Client: What is the target, and where does the nanobody sit on it?

Consultant: It is a Chloroflexota protein containing a HicB-like antitoxin domain, and the sequence may cover just one domain. The modelled site spans an acidic loop, a patch of strands and one face of a helix. Every structure and outcome here is predicted, and none comes from a binding measurement.

Client: The target sequence is: MRRIIIHRSDPDEEVPYWVECPSLGIASMGESIDDAIRMIREAIALHIEDLIAHGEPVPPPDSASIPAEQSLVVDA

The starting nanobody is: EVQLVESGGGLVQAGGSLRLFCAASGFTVSSNYMAWLRQAPGKRREWVALIQPPGLPQYAKSVKDRFTISRDNAKNTVSLQMNSLKPEDTAIYFCAKVDLGRGFRYDSWGQGTQVTVSS

Predicted complex (target, then binder):
Amino acid sequence: MRRIIIHRSDPDEEVPYWVECPSLGIASMGESIDDAIRMIREAIALHIEDLIAHGEPVPPPDSASIPAEQSLVVDA
Amino acid sequence: EVQLVESGGGLVQAGGSLRLFCAASGFTVSSNYMAWLRQAPGKRREWVALIQPPGLPQYAKSVKDRFTISRDNAKNTVSLQMNSLKPEDTAIYFCAKVDLGRGFRYDSWGQGTQVTVSS
């Protein structure tokens, strides 16, 4: 279970939403909020698999400080 | 100085394949989020594919399973293998560097390479 932050991009940007997972230091984007959530969930899963495959530690879900009211929790 | 130079575009029949290349200088592709974007006439630029620093790719739904983004760290290049091309893939394709310091923004891209898919 990890927190994400969904951001609305500026109107002149190529994608309307971008999203970050601060505990893993990764980001992604989407054409809609649902698409952005799907993309970051995929990125989280892939990043954790890559860390495990290379014997690297997986940062805990609370390894980055973010305000709860600015974040969502995803199961990945 | 950051520079990105796209190449490999051309005219191809529907169902065909092309491989695009992006030569980067002034930064290391393996340390950055890199993307392919495209812009068809009369449309806004849209995202096609993304490769993260560990080498983890993601794709727009319209190209998933047909396109493959990859990189060659020794040559400091990013590639886009495009298979099963459709007329709808006709566009100028751009290689872009992502600047996460300003949100998820593309801060540099090349002049692009034209891909034309005839029916």
């Amino acid at each position: 279970m990890r927190r994400i932050i969904i951001h609305r991009s500026d109107p002149d940007e190529e994608v309307p939403y971008w999203v970050e997972c601060p505990s893993l230091g990764i980001a992604s984007m989407g054409e809609s909020i649902d698409d952005a959530i799907r993309m970051i969930r995929e990125a989280i899963a892939l990043h954790i698999e890559d860390l495990i495959a290379h014997g690297e530690p997986v940062p805990p879900p609370d390894s980055a400080s973010i305000p709860a009211e600015q974040s969502l929790v995803v199961d990945a | 100085e950051v520079q990105l130079v796209e190449s490999g575009g051309g005219l191809v029949q529907a169902g065909g394949s092309l491989r695009l290349f992006c030569a980067a200088s002034g930064f290391t592709v393996s340390s950055n989020y890199m993307a392919w974007l495209r812009q068809a006439p009369g449309k806004r630029r849209e995202w096609v594919a993304l490769i993260q620093p560990p080498g983890l790719p993601q794709y727009a739904k319209s190209v998933k399973d047909r396109f493959t983004i990859s990189r060659d760290n020794a040559k400091n290049t990013v590639s886009l293998q495009m298979n099963s091309l459709k007329p709808e893939d006709t566009a100028i394709y751009f290689c872009a560097k992502v600047d996460l310091g300003r949100g998820f923004r593309y801060d540099s891209w090349g002049q692009g390479t034209q891909v034309t898919v005839s029916s």

Numbering runs sequentially along each chain, without an antibody scheme. What does L56->H do in the binder's CDR2?

Consultant: L56 rests against L46, H47 and D50 on the target's helix. The variant scores level with the starting design, which remains the incumbent, meaning the best design so far. Histidine reaches the same residues, so its polarity seems to matter little.

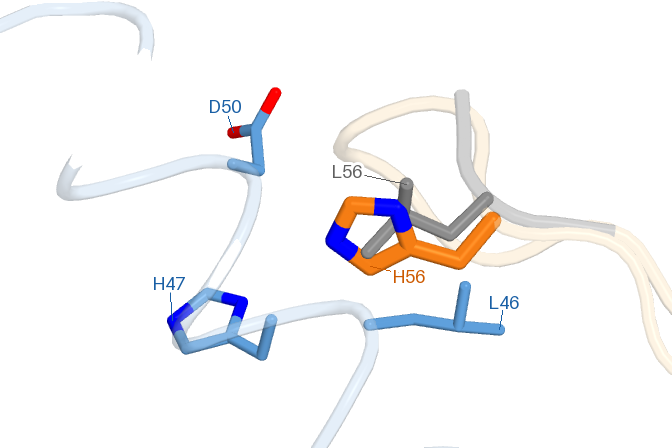
L56->H beside target L46, H47 and D50, with the old side chain gray, the new one orange and target residues blue. Here and below, any dashes link polar atoms that lie close in one sampled model; the text follows the consensus of the predictions, so the two can differ.

Client: And L56->Y, against that same stretch of helix?

Consultant: It scores about the same as the incumbent. Tyrosine keeps the packing and adds a hydrogen bond to target D50, which may only replace one made with water.

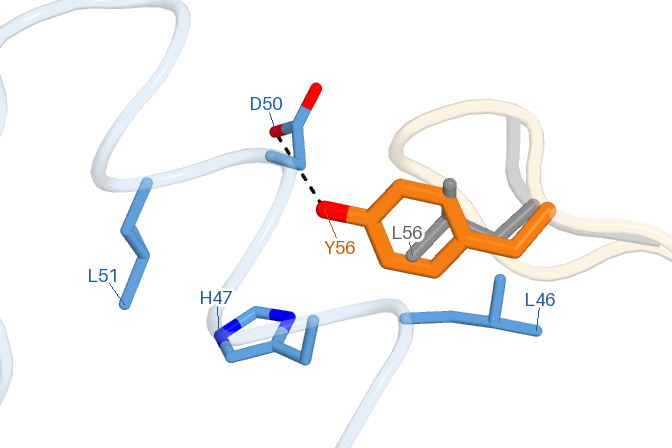
L56->Y with target L46, H47, D50 and L51.

Client: What about L50->V + P54->Y + G103->S + R105->H?

Consultant: Binder L50 contacts target M29, P54 grazes target H47 and D50, G103 brushes target W18, and R105 forms salt bridges with target D10 and E13. This scores below the incumbent, and no reliable pose emerges. Losing the positive charge beside the acidic loop may contribute, but no replacement is isolated.

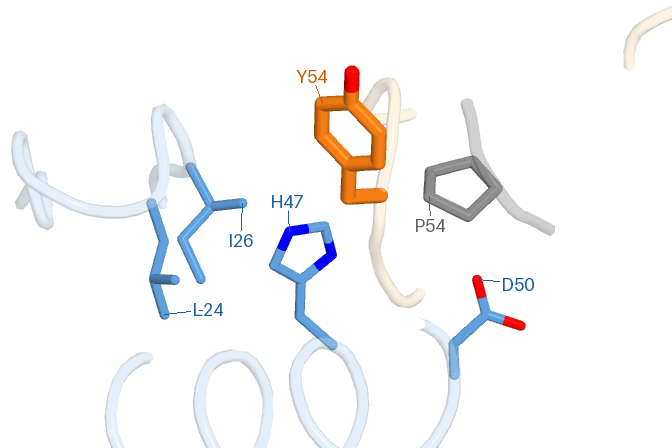
P54->Y with target L24, I26, H47 and D50.

Client: How does L56->V compare with leucine's packing on target L46, H47 and D50?

Consultant: The two score roughly alike, so leucine stays. The shorter valine keeps target L46 and D50 but misses H47, suggesting a fairly tolerant position.

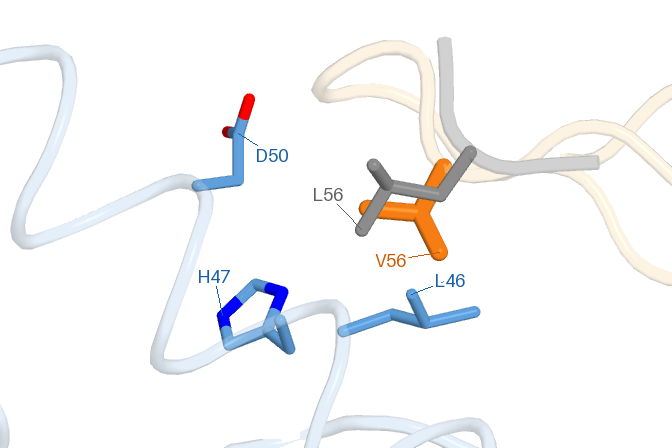
L56->V with target L46, H47 and D50.

Client: In CDR3, what happens with G103->T + F104->V + R105->N?

Consultant: G103 skims target W18, F104 covers target W18, A27, S28 and M29, and R105 pairs with the acidic loop. The variant scores below the incumbent and cannot be placed with confidence. Shrinking a hydrophobic side chain, removing a charge and restricting a flexible glycine position could each be costly.

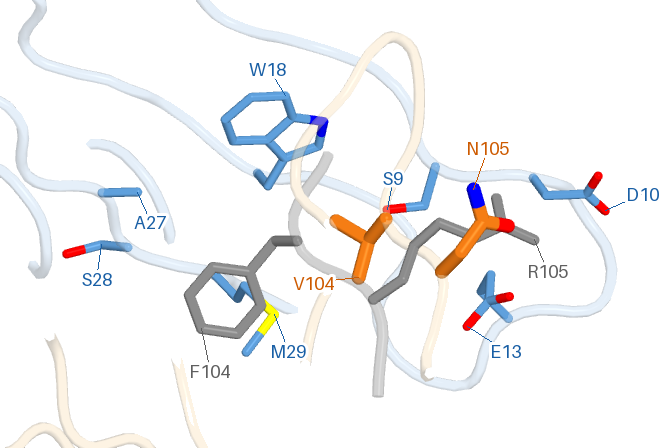
F104->V + R105->N with target D10, E13, W18 and M29 among the residues drawn.

Client: And P54->H + F104->M + R105->K?

Consultant: P54 only just reaches the target's helix, F104 lies across its strands, and R105 bridges to its D10 and E13. This scores above the incumbent, and all three replacements carry forward. H54 packs against target H47 and D50 and hydrogen-bonds to H47, M104 contacts target W18, S28 and M29, and K105 keeps the salt bridges. Fuller helix contact with the charge preserved may explain the gain. However, the pose also shifts, with binder Q58 losing hydrogen bonds to target M39 and E42, so credit is hard to assign.

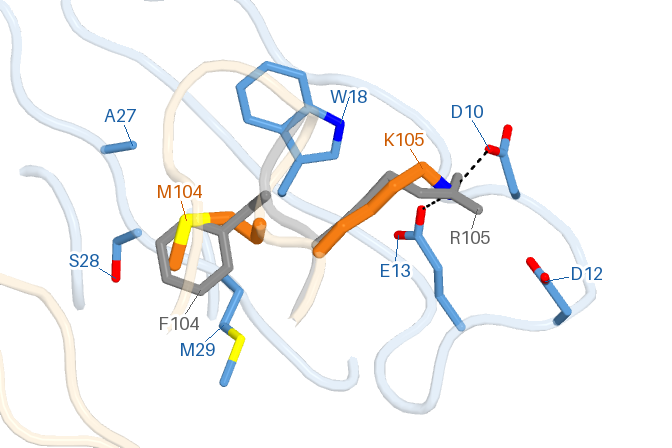
F104->M + R105->K near target D10, E13, W18, S28 and M29.

Client: From there, what does L50->W + Q52->D + L100->F give?

Consultant: Binder L50 touches target M29, Q52 hydrogen-bonds to target S28, and L100 meets target A27. Together they score below the incumbent. W50 spreads over target A27, S28 and M29, and F100 reaches target I26 and A27, but D52 loses the hydrogen bond. An aspartate without a good partner may outweigh the added packing.

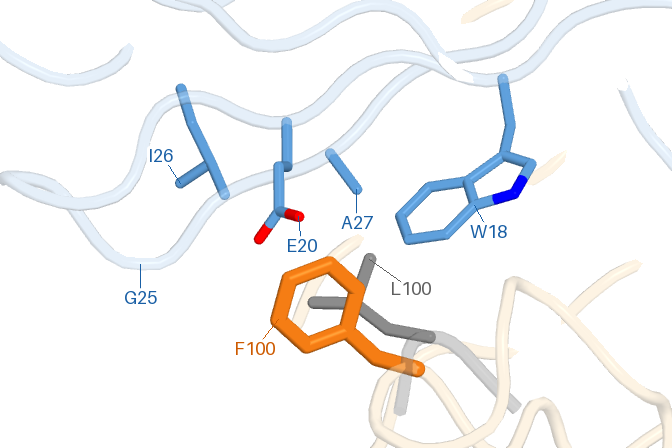
L100->F with target W18, E20, G25, I26 and A27.

Client: What about L50->W + L100->F + Y106->F + D107->L?

Consultant: The leucines touch target M29 and A27 respectively, Y106 lies against target E14, and D107 has no lasting contact. The variant scores above the incumbent and takes its place, with all four replacements kept. W50 covers target A27, S28 and M29, F100 contacts target W18 and A27, F106 stays on target E14, and L107 finds no steady partner. Binder H54 loses its hydrogen bond. The larger rings probably fill the strand patch better. Both also appear in the previous variant, which casts suspicion on its Q52->D without proving the case.

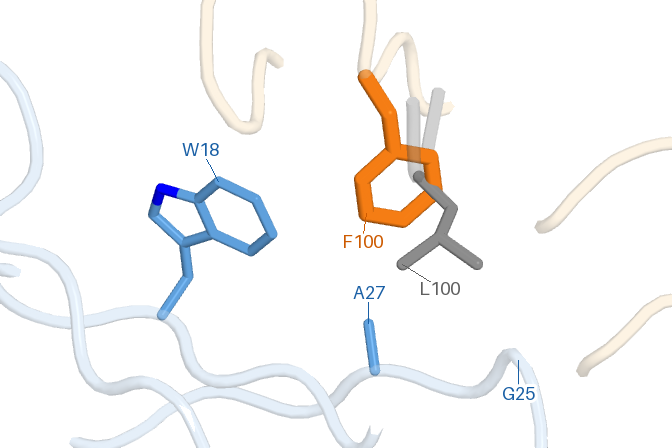
L100->F with target W18, G25 and A27.

Client: What does F100->M do alone?

Consultant: F100 sits against target W18 and A27. Methionine scores far below the incumbent. It keeps A27 but loses W18, which suggests that a flexible hydrophobic chain cannot stand in for a ring against that tryptophan.

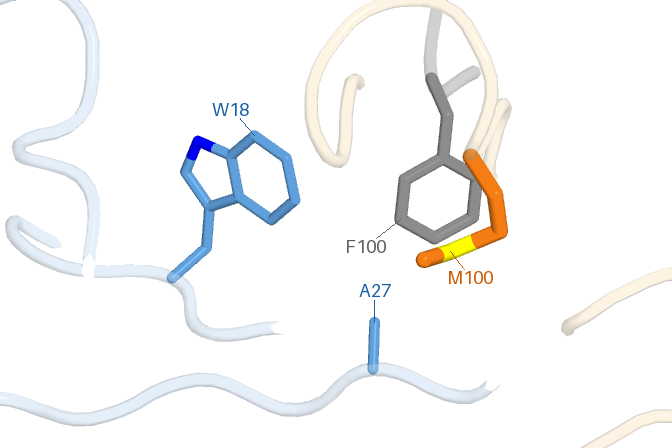
F100->M with target W18 and A27.

Client: And H54->K + L56->W + F100->Y?

Consultant: H54 contacts target H47, L56 lies along target L46, H47 and D50, and F100 meets target W18 and A27. The result scores below the incumbent. Yet K54 gains salt bridges to target D50 and E56, W56 reaches target I26 and A43, and Y100 keeps its packing while hydrogen-bonding to target E20. Binder L37 does lose target E14, but the contacts offer no clear explanation.

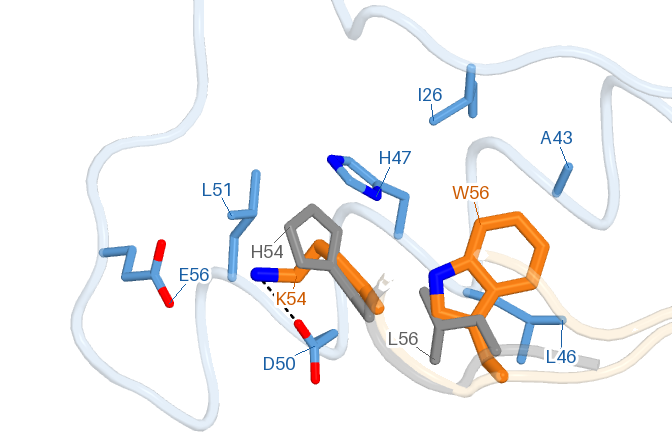
H54->K + L56->W near target I26, A43, L46, H47, D50 and E56.

Client: How about L56->N + P57->L + G103->I + F106->D?

Consultant: L56 rests on the helix, P57 and G103 lightly touch target L46 and W18 respectively, and F106 contacts target E14. This scores far below the incumbent, with no dependable pose. An aspartate beside the acidic loop could be repelled, and replacing proline and glycine could disturb the binder's loop shapes.

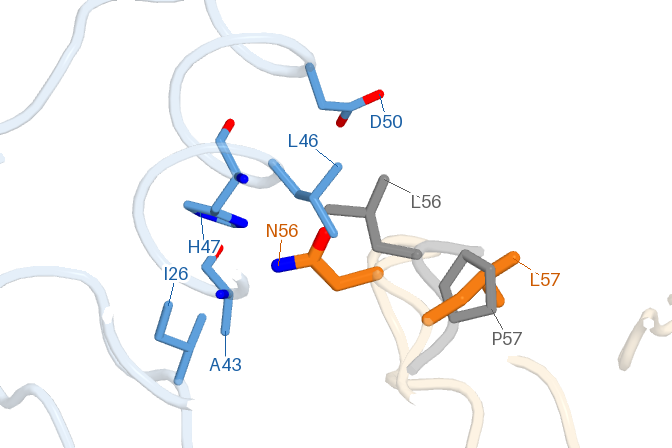
L56->N + P57->L laid onto the incumbent's pose, with target I26, A43, L46, H47 and D50.

Client: What about K105->F by itself?

Consultant: K105 forms salt bridges with target D10 and E13. With phenylalanine the design scores far below the incumbent, and its placement becomes uncertain. A neutral ring cannot pair with those carboxylates, so the positive charge is probably an anchor.

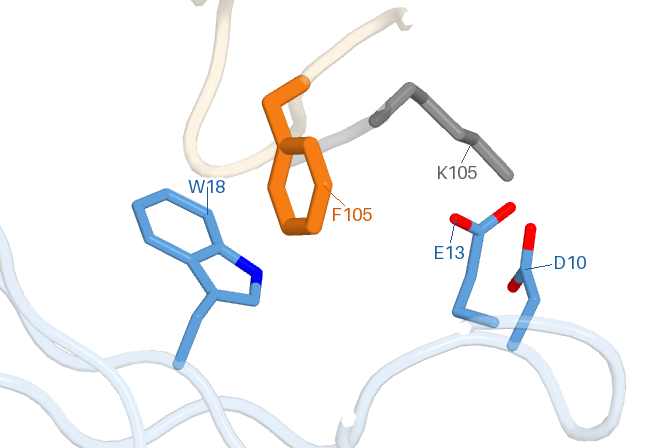
K105->F superimposed on the incumbent's pose, with target D10, E13 and W18.

Client: And F100->V + G103->Y + K105->H?

Consultant: F100 contacts target W18 and A27, G103 grazes that same W18, and K105 pairs with the acidic loop. The variant scores far below the incumbent and yields no trustworthy pose. Valine lacks the ring and histidine is mostly uncharged at neutral pH, so this fits the single replacements at those positions. The share due to G103->Y is unknown.

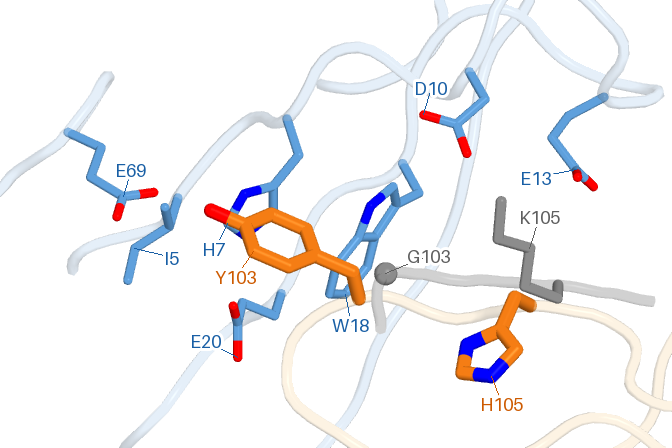
G103->Y + K105->H laid onto the incumbent's pose, near target D10, E13, W18 and E20.

Client: What happens with P57->F?

Consultant: P57 makes only glancing contact with target L46. The replacement scores far below the incumbent. F57 finds no consistent partner. Some contacts appear elsewhere, but binder Q58 and K64 lose their hydrogen bond and salt bridge to target E42, and L56 loses target D50. Proline's rigid backbone may help position its neighbours.

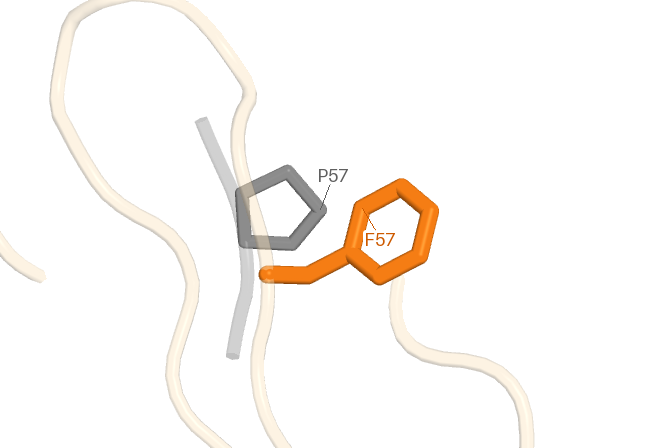
P57->F, with no target residue close enough to draw.

Client: W50->L + H54->P + M104->F restores three starting residues. How does it fare?

Consultant: Binder W50 covers target A27, S28 and M29, H54 touches target H47, and M104 meets target W18 and M29. The reversion scores below the incumbent. L50 keeps only target M29, and P54 scarcely reaches the helix. F104 spreads across the strands, but F100 loses target W18. The two rings may compete for that tryptophan, though the reduced packing at 50 and 54 could matter too.

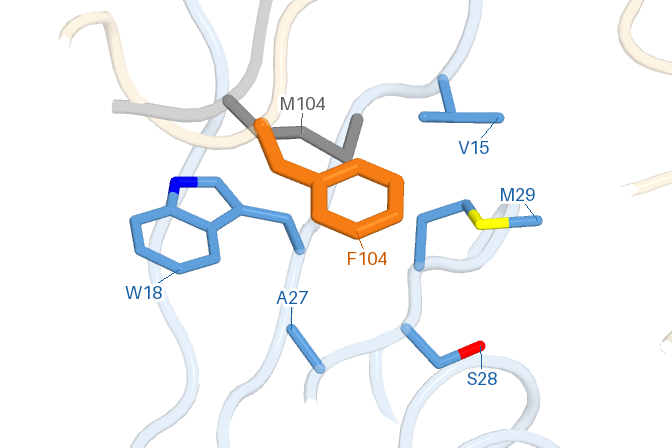
M104->F with target V15, W18, A27, S28 and M29.

Client: And F100->L, at the ring that contacts target W18 and A27?

Consultant: That scores below the incumbent. Like methionine, leucine holds target A27 and loses W18. This isolates one of the earlier replacements: phenylalanine at 100 helps in its own right, probably through aromatic packing.

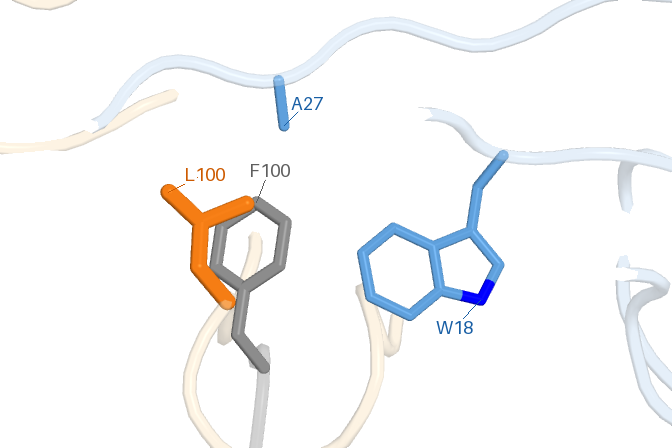
F100->L with target W18 and A27.

Client: In CDR1, what does Y33->F do?

Consultant: Y33 hydrogen-bonds to the backbone of target A27. Without its hydroxyl, the design scores far below the incumbent. F33 still leans on A27 but cannot make the bond, and binder M104 loses target M29. Binder Q52 picks up a bond to the A27 backbone, apparently a poor substitute. The hydroxyl likely helps align the binder on the strand.

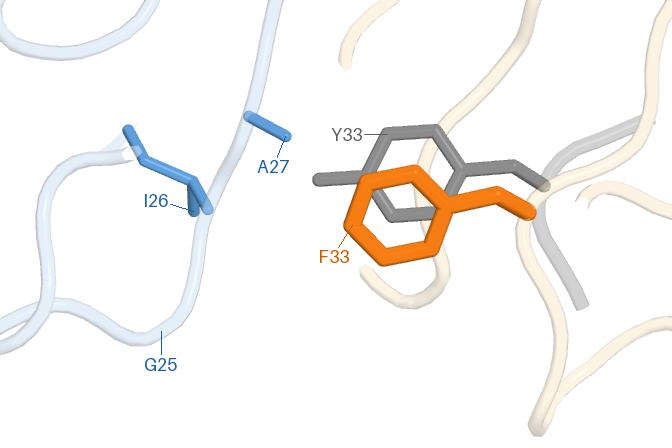
Y33->F with target G25, I26 and A27.

Client: What about Q52->N?

Consultant: In the incumbent, Q52 merely brushes target I26, A43 and H47. Asparagine scores above it and is kept. N52 makes no persistent contact with the target, so the contacts do not explain the gain. A shorter neutral side chain may simply fit more easily.

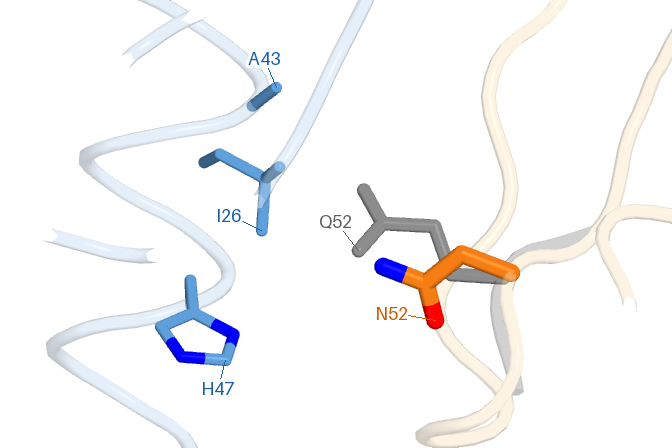
Q52->N with target I26, A43 and H47.

Client: Which design is best overall?

Consultant: The Q52->N variant, which scores far above the start and has a confidently predicted interface. In full it carries L50->W + Q52->N + P54->H + L100->F + F104->M + R105->K + Y106->F + D107->L.

Its sequence is: EVQLVESGGGLVQAGGSLRLFCAASGFTVSSNYMAWLRQAPGKRREWVAWINPHGLPQYAKSVKDRFTISRDNAKNTVSLQMNSLKPEDTAIYFCAKVDFGRGMKFLSWGQGTQVTVSS

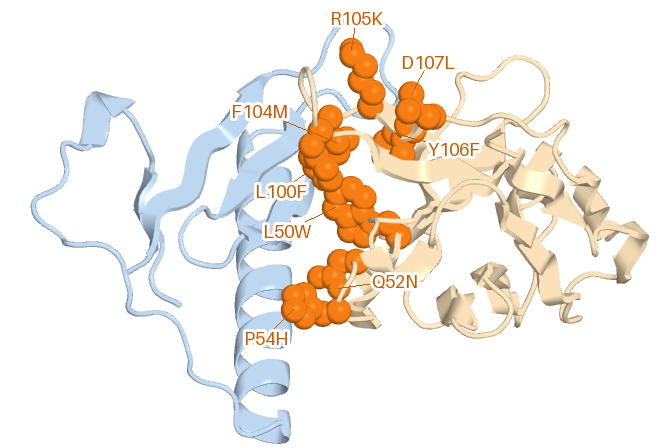
The whole final complex, with the target pale blue, the binder pale orange and side chains that differ from the start as orange spheres.

Client: So what does this target want from a binder?

Consultant: At the acidic loop, the predictions favor a positive side chain at binder 105, paired with target D10 and E13. Binder R45 and F106 meet target E14 alongside it.

On the strands, they favor tyrosine at binder 33 for its hydrogen bond to the target's A27 backbone, and phenylalanine at 100 against target W18. Binder W50 and M104 supply further hydrophobic packing, although their support comes only from combined replacements.

Along the helix, binder H54 and L56 provide packing, while Q58 and K64, never varied, engage target E42. Binder position 56 accepts histidine, tyrosine or valine in the starting design. Proline at 57 and asparagine at 52 are favored despite little direct contact.

The predictions argue against removing the charge at 105, the hydroxyl at 33, the ring at 100 or the proline at 57. More tentatively, they disfavor aspartate at 52 or 106 and replacing glycine at 103, changes seen only in combinations that score below the incumbent.